User: My target is a DUF2577 domain-containing protein from Clostridium: MSYDIDFAKEIRGRDNESYMGVIVGIVAKENPLIISIYNGEGLFTGDNLYICKSVTEYHIPFSLSCPDGQVTGTITHEGVKTGERVACIATEDNQKLFVIDKLV

The starting binder is a nanobody: EVQLVESGGGVVQPGGSLRLSCAASGFAFSDKSMYWYRQAAGIERELIASIDPDGEANYVKSVKGRFTISRDNSENTMYLQMNSLRAEDTGLYYCATTRESDGSGFIRLHWGQGTLVTVSS

Backbone model:
Amino acid sequence: MSYDIDFAKEIRGRDNESYMGVIVGIVAKENPLIISIYNGEGLFTGDNLYICKSVTEYHIPFSLSCPDGQVTGTITHEGVKTGERVACIATEDNQKLFVIDKLV
Amino acid sequence: EVQLVESGGGVVQPGGSLRLSCAASGFAFSDKSMYWYRQAAGIERELIASIDPDGEANYVKSVKGRFTISRDNSENTMYLQMNSLRAEDTGLYYCATTRESDGSGFIRLHWGQGTLVTVSS
């Protein structure tokens, strides 16, 4: 009884403390990407970033059929810009930073 | 010992100009990227500009076209020329550079003490 309660309490505590929280980064430079984190206490750069597609620039071609014929073009997804906020997760050894998505 | 000393802050009217300086010592200045951050009261410190060793500058949108970052490697000094100043530019301005890596992917910054810029009528 007491052991089971203490065990459940310890697991919940570990989940709260051991779960890597999302941290907010600021884009310091776009190309190559450099992220400033912890209110400017440091940077992640270069080979230490895992960059999700949502923060990159990419182009989506489209084609629409209309009564007058076919219309084509591209939709551009803009990448992050210097000064924008991004949601990030650092690996537990602080070797890499996942850059997940832009914050608004 | 790494030292960064900002100067040139002051009180200026909207539309005015200021030039900030960051005197650096204790490291190989010409090999390092340099950064300007600013912090308004009650707000997180924000990056505003950077300059790499080759002189390539980057700016956040809110200052691009109004601020110019530059460096003089012979004087170990970085500058921020601020033109067309606005009330929202009020804050403490810090220069920063990277510390030596400790083997992790996270590179801490050295900071100066900051210089206060106040834009008010």
């Amino acid at each position: 009884m007491s052991y089971d309660i203490d065990f459940a309490k310890e697991i919940r505590g570990r989940d709260n403390e051991s779960y890597m929280g999302v941290i907010v980064g600021i884009v310091a430079k776009e190309n190559p990407l450099i992220i400033s984190i912890y209110n400017g206490e440091g940077l992640f750069t270069g080979d230490n970033l895992y960059i999700c597609k949502s923060v990159t620039e990419y182009h989506i071609p489209f084609s629409l059929s209309c009564p007058d014929g076919q219309v084509t073009g591209t939709i551009t997804h803009e990448g992050v810009k210097t000064g924008e906020r991004v949601a990030c997760i650092a690996t537990e050894d602080n070797q890499k930073l996942f850059v997940i998505d832009k914050l608004v | 010992e790494v030292q960064l000393v900002e100067s040139g802050g002051g009180v200026v009217q909207p539309g005015g100009s200021l030039r900030l300086s960051c005197a650096a010592s204790g490291f190989a200045f010409s090999d390092k990227s340099m950064y300007w951050y600013r912090q308004a009261a009650g707000i997180e410190r924000e990056l505003i500009a950077s300059i790499d060793p080759d002189g390539e500058a980057n700016y956040v949108k809110s200052v691009k076209g109004r601020f110019t970052i530059s460096r003089d490697n012979s004087e170990n000094t970085m500058y921020l020329q601020m033109n067309s100043l606005r009330a929202e530019d009020t804050g403490l301005y810090y220069c920063a550079t990277t510390r030596e890596s400790d083997g992790s992917g996270f590179i801490r910054l050295h900071w100066g003490q900051g210089t206060l810029v106040t834009v008010s009528s």

How does it sit?

Expert: Its CDR3 runs along a target strand, with backbone hydrogen bonds from I107 to target L43 and L109 to target E41. G105 bonds likewise to target N94, and F106 rests against target I37, Y38, E41, G42 and F44. Framework Y37, R45, L47 and V60 also meet the target.

All structures and outcomes here are computed, not measured. Numbering is sequential along each chain, without an antibody scheme.

User: Substitutions are in the binder, and their contact partners in the target. The first step is F106N with R108N, replacing that ring and R108's salt bridge to E41. What's the verdict?

Expert: Unfavourable, with weaker predicted binding, so the start remains the current lead. No reliable pose emerges. Lost aromatic packing may matter, but the two effects can't be separated.

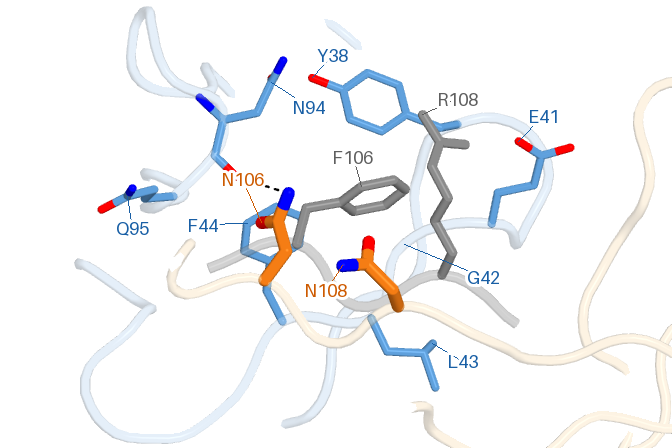
F106N and R108N near target Y38, E41 and F44, with old side chains gray, new ones orange and target residues blue. Here and below, any dashes link polar atoms that lie close in one sampled model; only those that persist from model to model count as bonds in the text.

User: L109 lies against G42 and L43. Does L109F outperform the current lead?

Expert: Yes, it is predicted to, and takes its place. F109 keeps the backbone bond to E41 and also covers G40, while binder F106 reaches L43. A flat ring probably suits the backbone these glycines leave exposed.

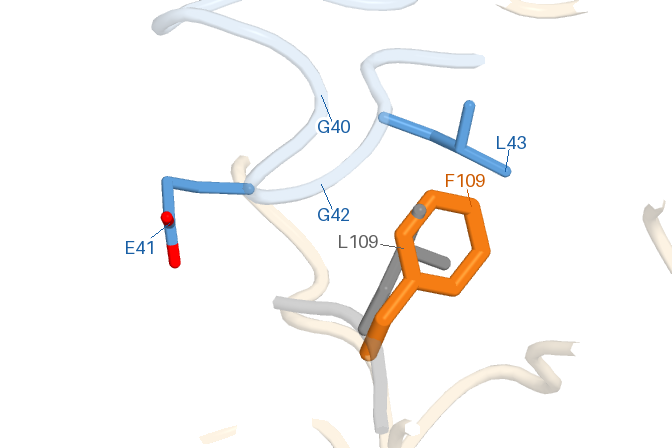
L109F beside target G40, E41, G42 and L43.

User: Y35 contacts L43, G105 bonds to N94, and R108 now only grazes E41 and G42. Do Y35I, G105H and R108N together gain or lose affinity?

Expert: They lose much predicted affinity. Without a dependable pose, contacts can't explain why.

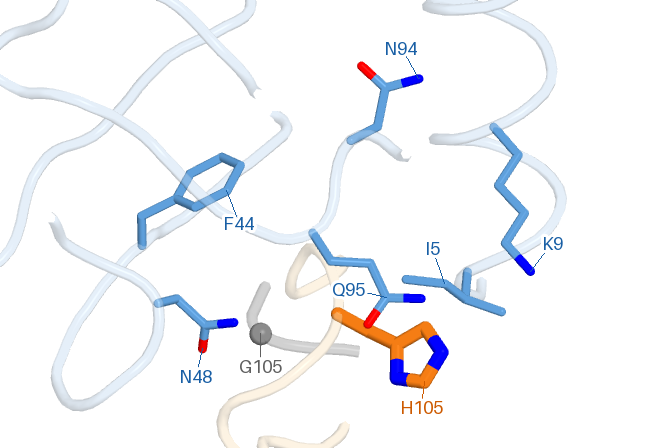
G105H near target F44, N48, N94 and Q95.

User: Does I107L with R108W hurt binding, given I107's backbone bond to L43 and R108's light contact with E41?

Expert: No, it helps in the prediction, and both carry forward. L107 keeps the bond and W108 lies against E41. Binder T98 gains contact with L43, while R45 loses its hydrogen bond to N39. Tryptophan's broad face may help, though neither substitution is tested alone.

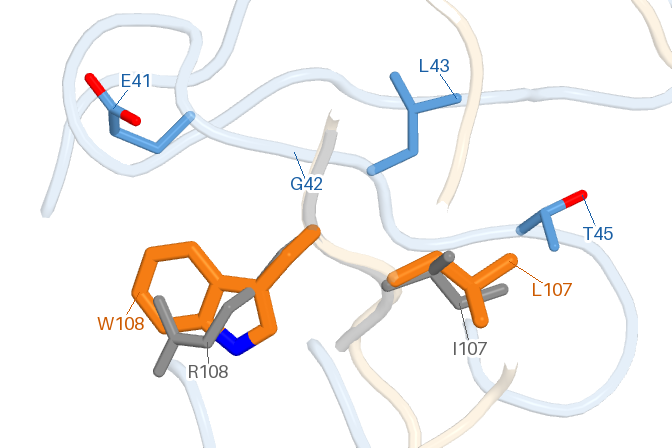
I107L and R108W beside target E41, G42, L43 and T45.

User: D52 forms a salt bridge with K29, and S104 rests on N94. Tell me plainly whether D52E with S104Y helps or harms.

Expert: It harms predicted binding. E52 keeps the bridge and binder G105 gains a bond to Q95, but Y104 only skims D93, N94 and Q95. Tyrosine may be too bulky to settle against this loop.

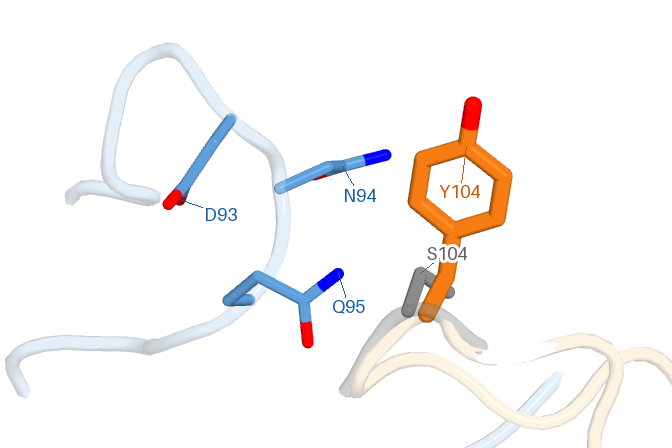
S104Y beside target D93, N94 and Q95.

User: G105 bonds to N94 through its backbone. Is G105S neutral?

Expert: No, it's predicted to be highly detrimental, leaving no credible pose. Since even serine is costly, the position probably needs glycine's small size or unusual backbone angles.

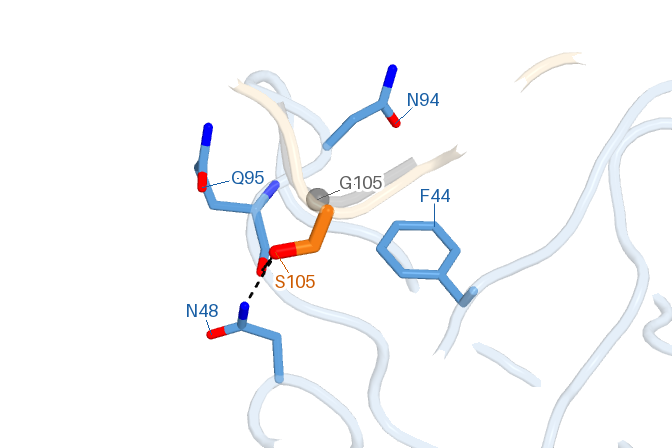
G105S near target F44, N48, N94 and Q95.

User: D52 and N58 both meet K29, and F109 covers G40 through L43. What's the verdict on D52E, N58L and F109Y?

Expert: Unfavourable, with far weaker computed binding. The binder's placement is uncertain, and no single substitution can be blamed.

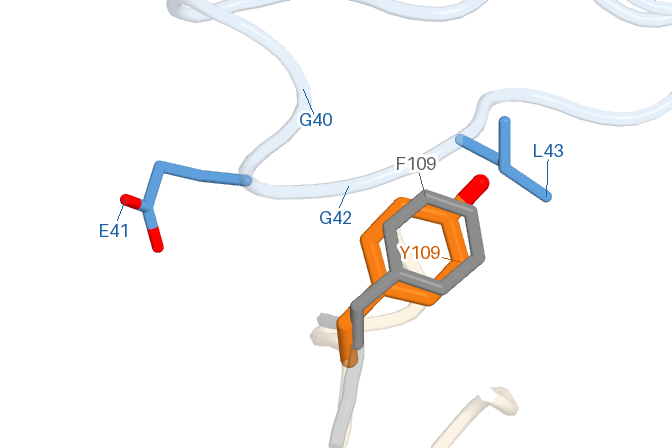
F109Y beside target G40 through L43.

User: Y35 touches L43, D52 pairs with K29, and F106 contacts I37, Y38, G42, L43 and F44. Does combining Y35Q, D52Y and F106M beat the current lead?

Expert: No, it is predicted to underperform badly, with no settled pose. Losing aromatic contacts and a charge pair together plausibly costs too much.

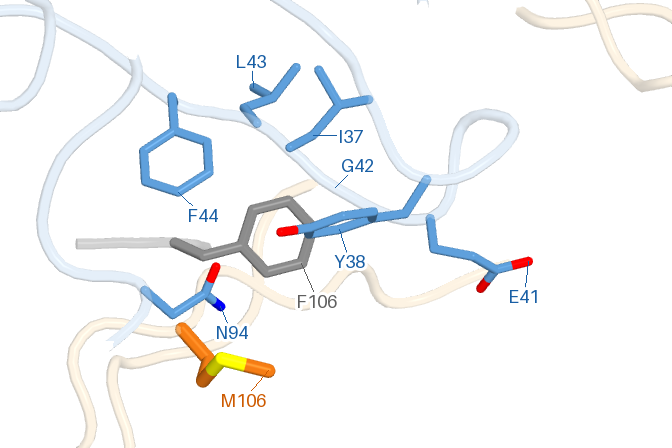
F106M, laid onto the earlier pose, near target I37, Y38 and F44.

User: S104 sits against N94, and F109 along G40 through L43. Does S104G with F109L gain or lose affinity?

Expert: It loses a great deal of predicted affinity. L109 touches the same residues, but the binder loop rearranges. G104 merely brushes N48 and Q95, G103 loses its bond to Q95, and G105 bonds to T45 instead of N94. An extra glycine may loosen the loop.

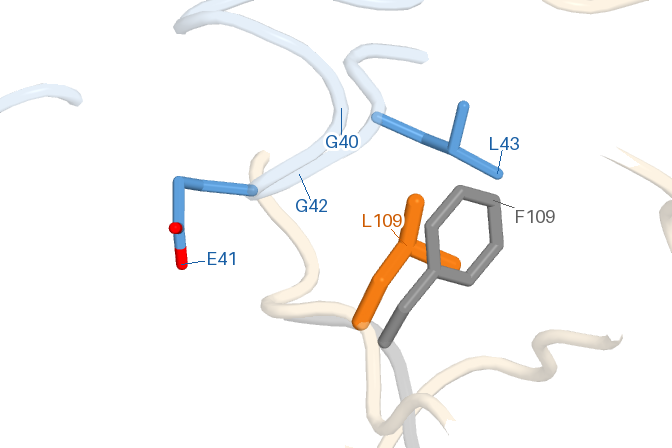
F109L beside target G40 through L43.

User: Y35 and F109 both touch L43. Does Y35A with F109A hurt?

Expert: Yes, it severely hurts modelled binding. No trustworthy pose results, but alanines are presumably too short to cover the strand.

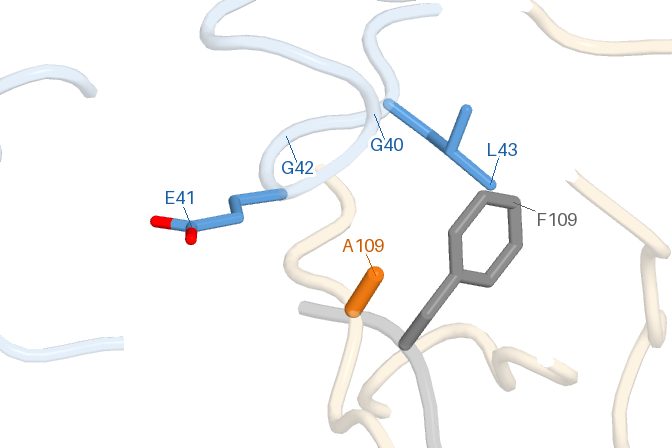
F109A beside target G40 through L43.

User: T98 also leans on L43. Does T98I help or harm?

Expert: It greatly harms predicted binding, and the pose is unresolved. Isoleucine may crowd the site, or threonine's hydroxyl may support the binder's loop.

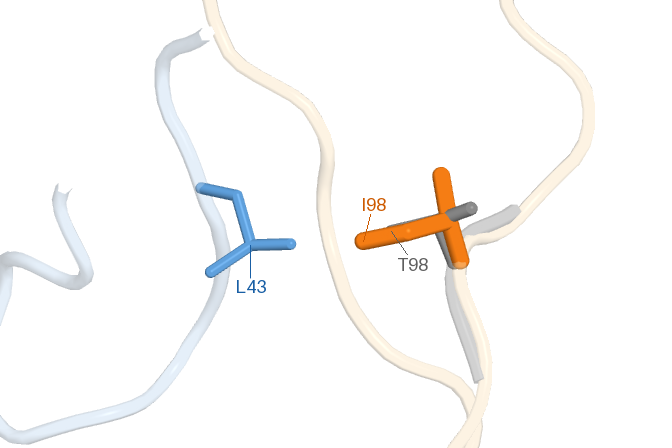
T98I, laid onto the earlier pose, beside target L43.

User: Take S104 on N94 and F109 on the strand again. Is S104Y with F109L neutral?

Expert: No, it's computed to be very detrimental, with no clear placement. This fits a preference for a compact residue at 104 and phenylalanine at 109, without separating them.

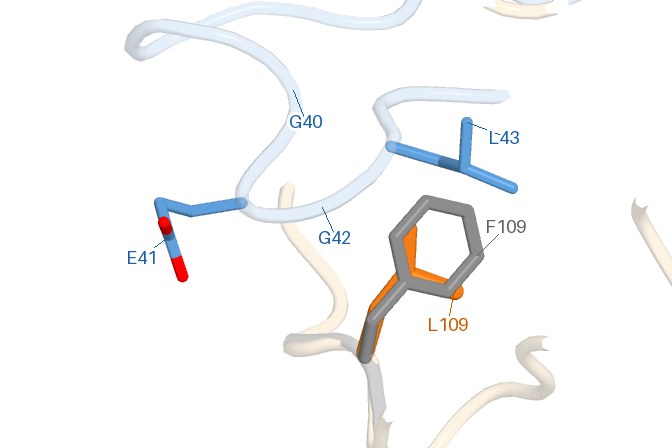
F109L, laid onto the earlier pose, beside target G40 through L43.

User: S50 just reaches A28, and Y59 grazes T82. What's the verdict on S50G with Y59F?

Expert: Favourable: predicted binding improves, making this the current lead. G50 has no stable target contact and F59 still only grazes T82, so contacts don't explain the gain.

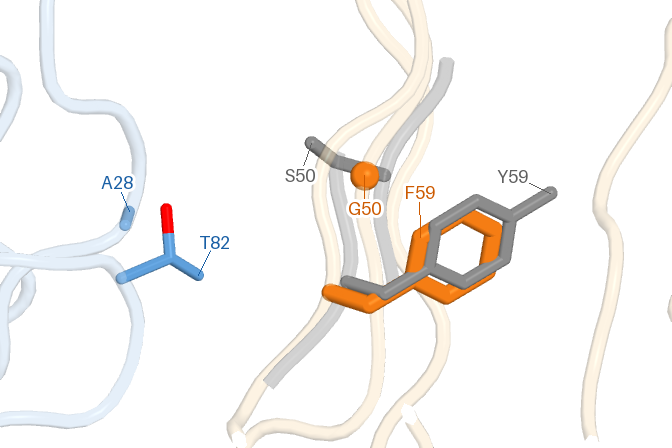
S50G and Y59F near target A28 and T82.

User: G105 and L107 form backbone bonds to N94 and L43, respectively. Does G105Y with L107T outperform the current lead?

Expert: No, it is predicted to fall far behind. No firm pose appears, and the result fits a need for glycine at 105, though L107T may contribute.

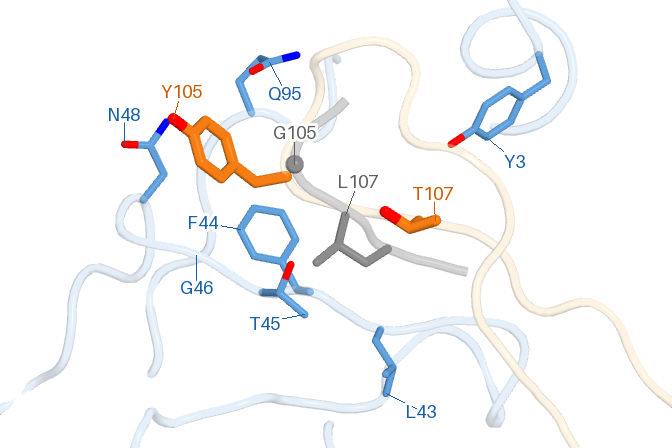
G105Y and L107T near target L43, F44, T45 and Q95.

User: The binder's own A28 has no lasting contact, E56 forms a salt bridge with K29, and S104 meets N94. Do A28T, E56D and S104T together gain or lose affinity?

Expert: They gain predicted affinity, and all are kept. T28 still makes no consistent contact, and D56 hardly reaches K29. T104 stays on N94, while binder G105 gains a backbone bond to Q95. Threonine may steady the loop, though its share isn't isolated.

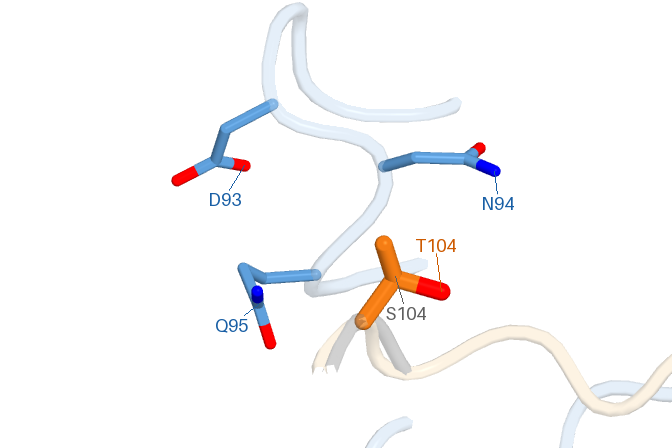
S104T beside target D93, N94 and Q95.

User: G50 has no stable contact, and W108 lies on E41. Does G50S with W108R hurt?

Expert: Yes, predicted binding falls sharply. S50 brushes target A28 and R108 forms a salt bridge with E41, but binder N58 loses its bonds to target A28 and T82, and G105 its bond to Q95. The charge pair apparently cannot compensate.

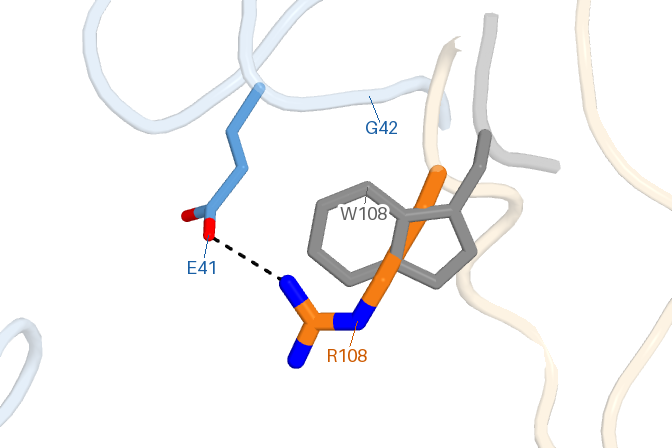
W108R beside target E41 and G42.

User: G105 bonds to N94 and Q95, and F109 covers G40 through L43. Does G105S with F109N help or harm?

Expert: It harms expected binding severely, with no reliable pose. G105S is costly alone, and losing the ring may add to that.

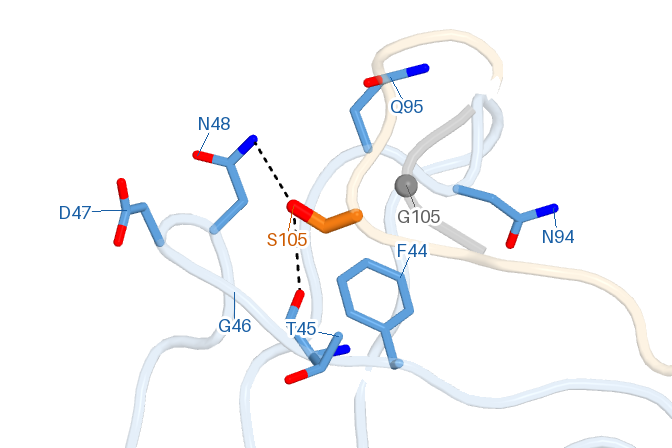
G105S near target F44, N48, N94 and Q95.

User: Which design is best overall?

Expert: The one carrying A28T, S50G, E56D, Y59F, S104T, I107L, R108W and L109F: EVQLVESGGGVVQPGGSLRLSCAASGFTFSDKSMYWYRQAAGIERELIAGIDPDGDANFVKSVKGRFTISRDNSENTMYLQMNSLRAEDTGLYYCATTRESDGTGFLWFHWGQGTLVTVSS

It is predicted to bind far better than the start, with moderate confidence in its interface.

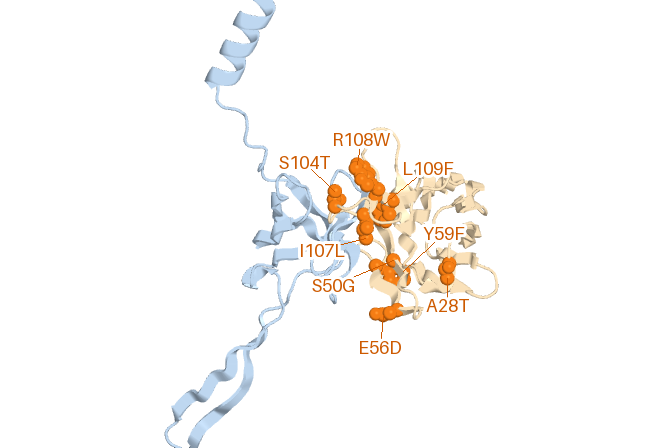
The final complex, with the target pale blue, the binder pale orange and changed side chains as orange spheres.

User: What does this target want from a binder?

Expert: The predictions favor a CDR3 whose backbone pairs with target E41 and L43, flanked by aromatic F106, W108 and F109, with binder Y35 and T98 around target L43. Among those rings, only F109's benefit is isolated. Against target N94 and Q95, the predictions favor glycine at 105 and a small hydroxyl residue at 104. Binder D52 supplies an acid for target K29, and N58 an amide for target A28 and T82. The predictions disfavor side chains at 105, isoleucine at 98, and combinations that strip those aromatic rings or put tyrosine or glycine at 104.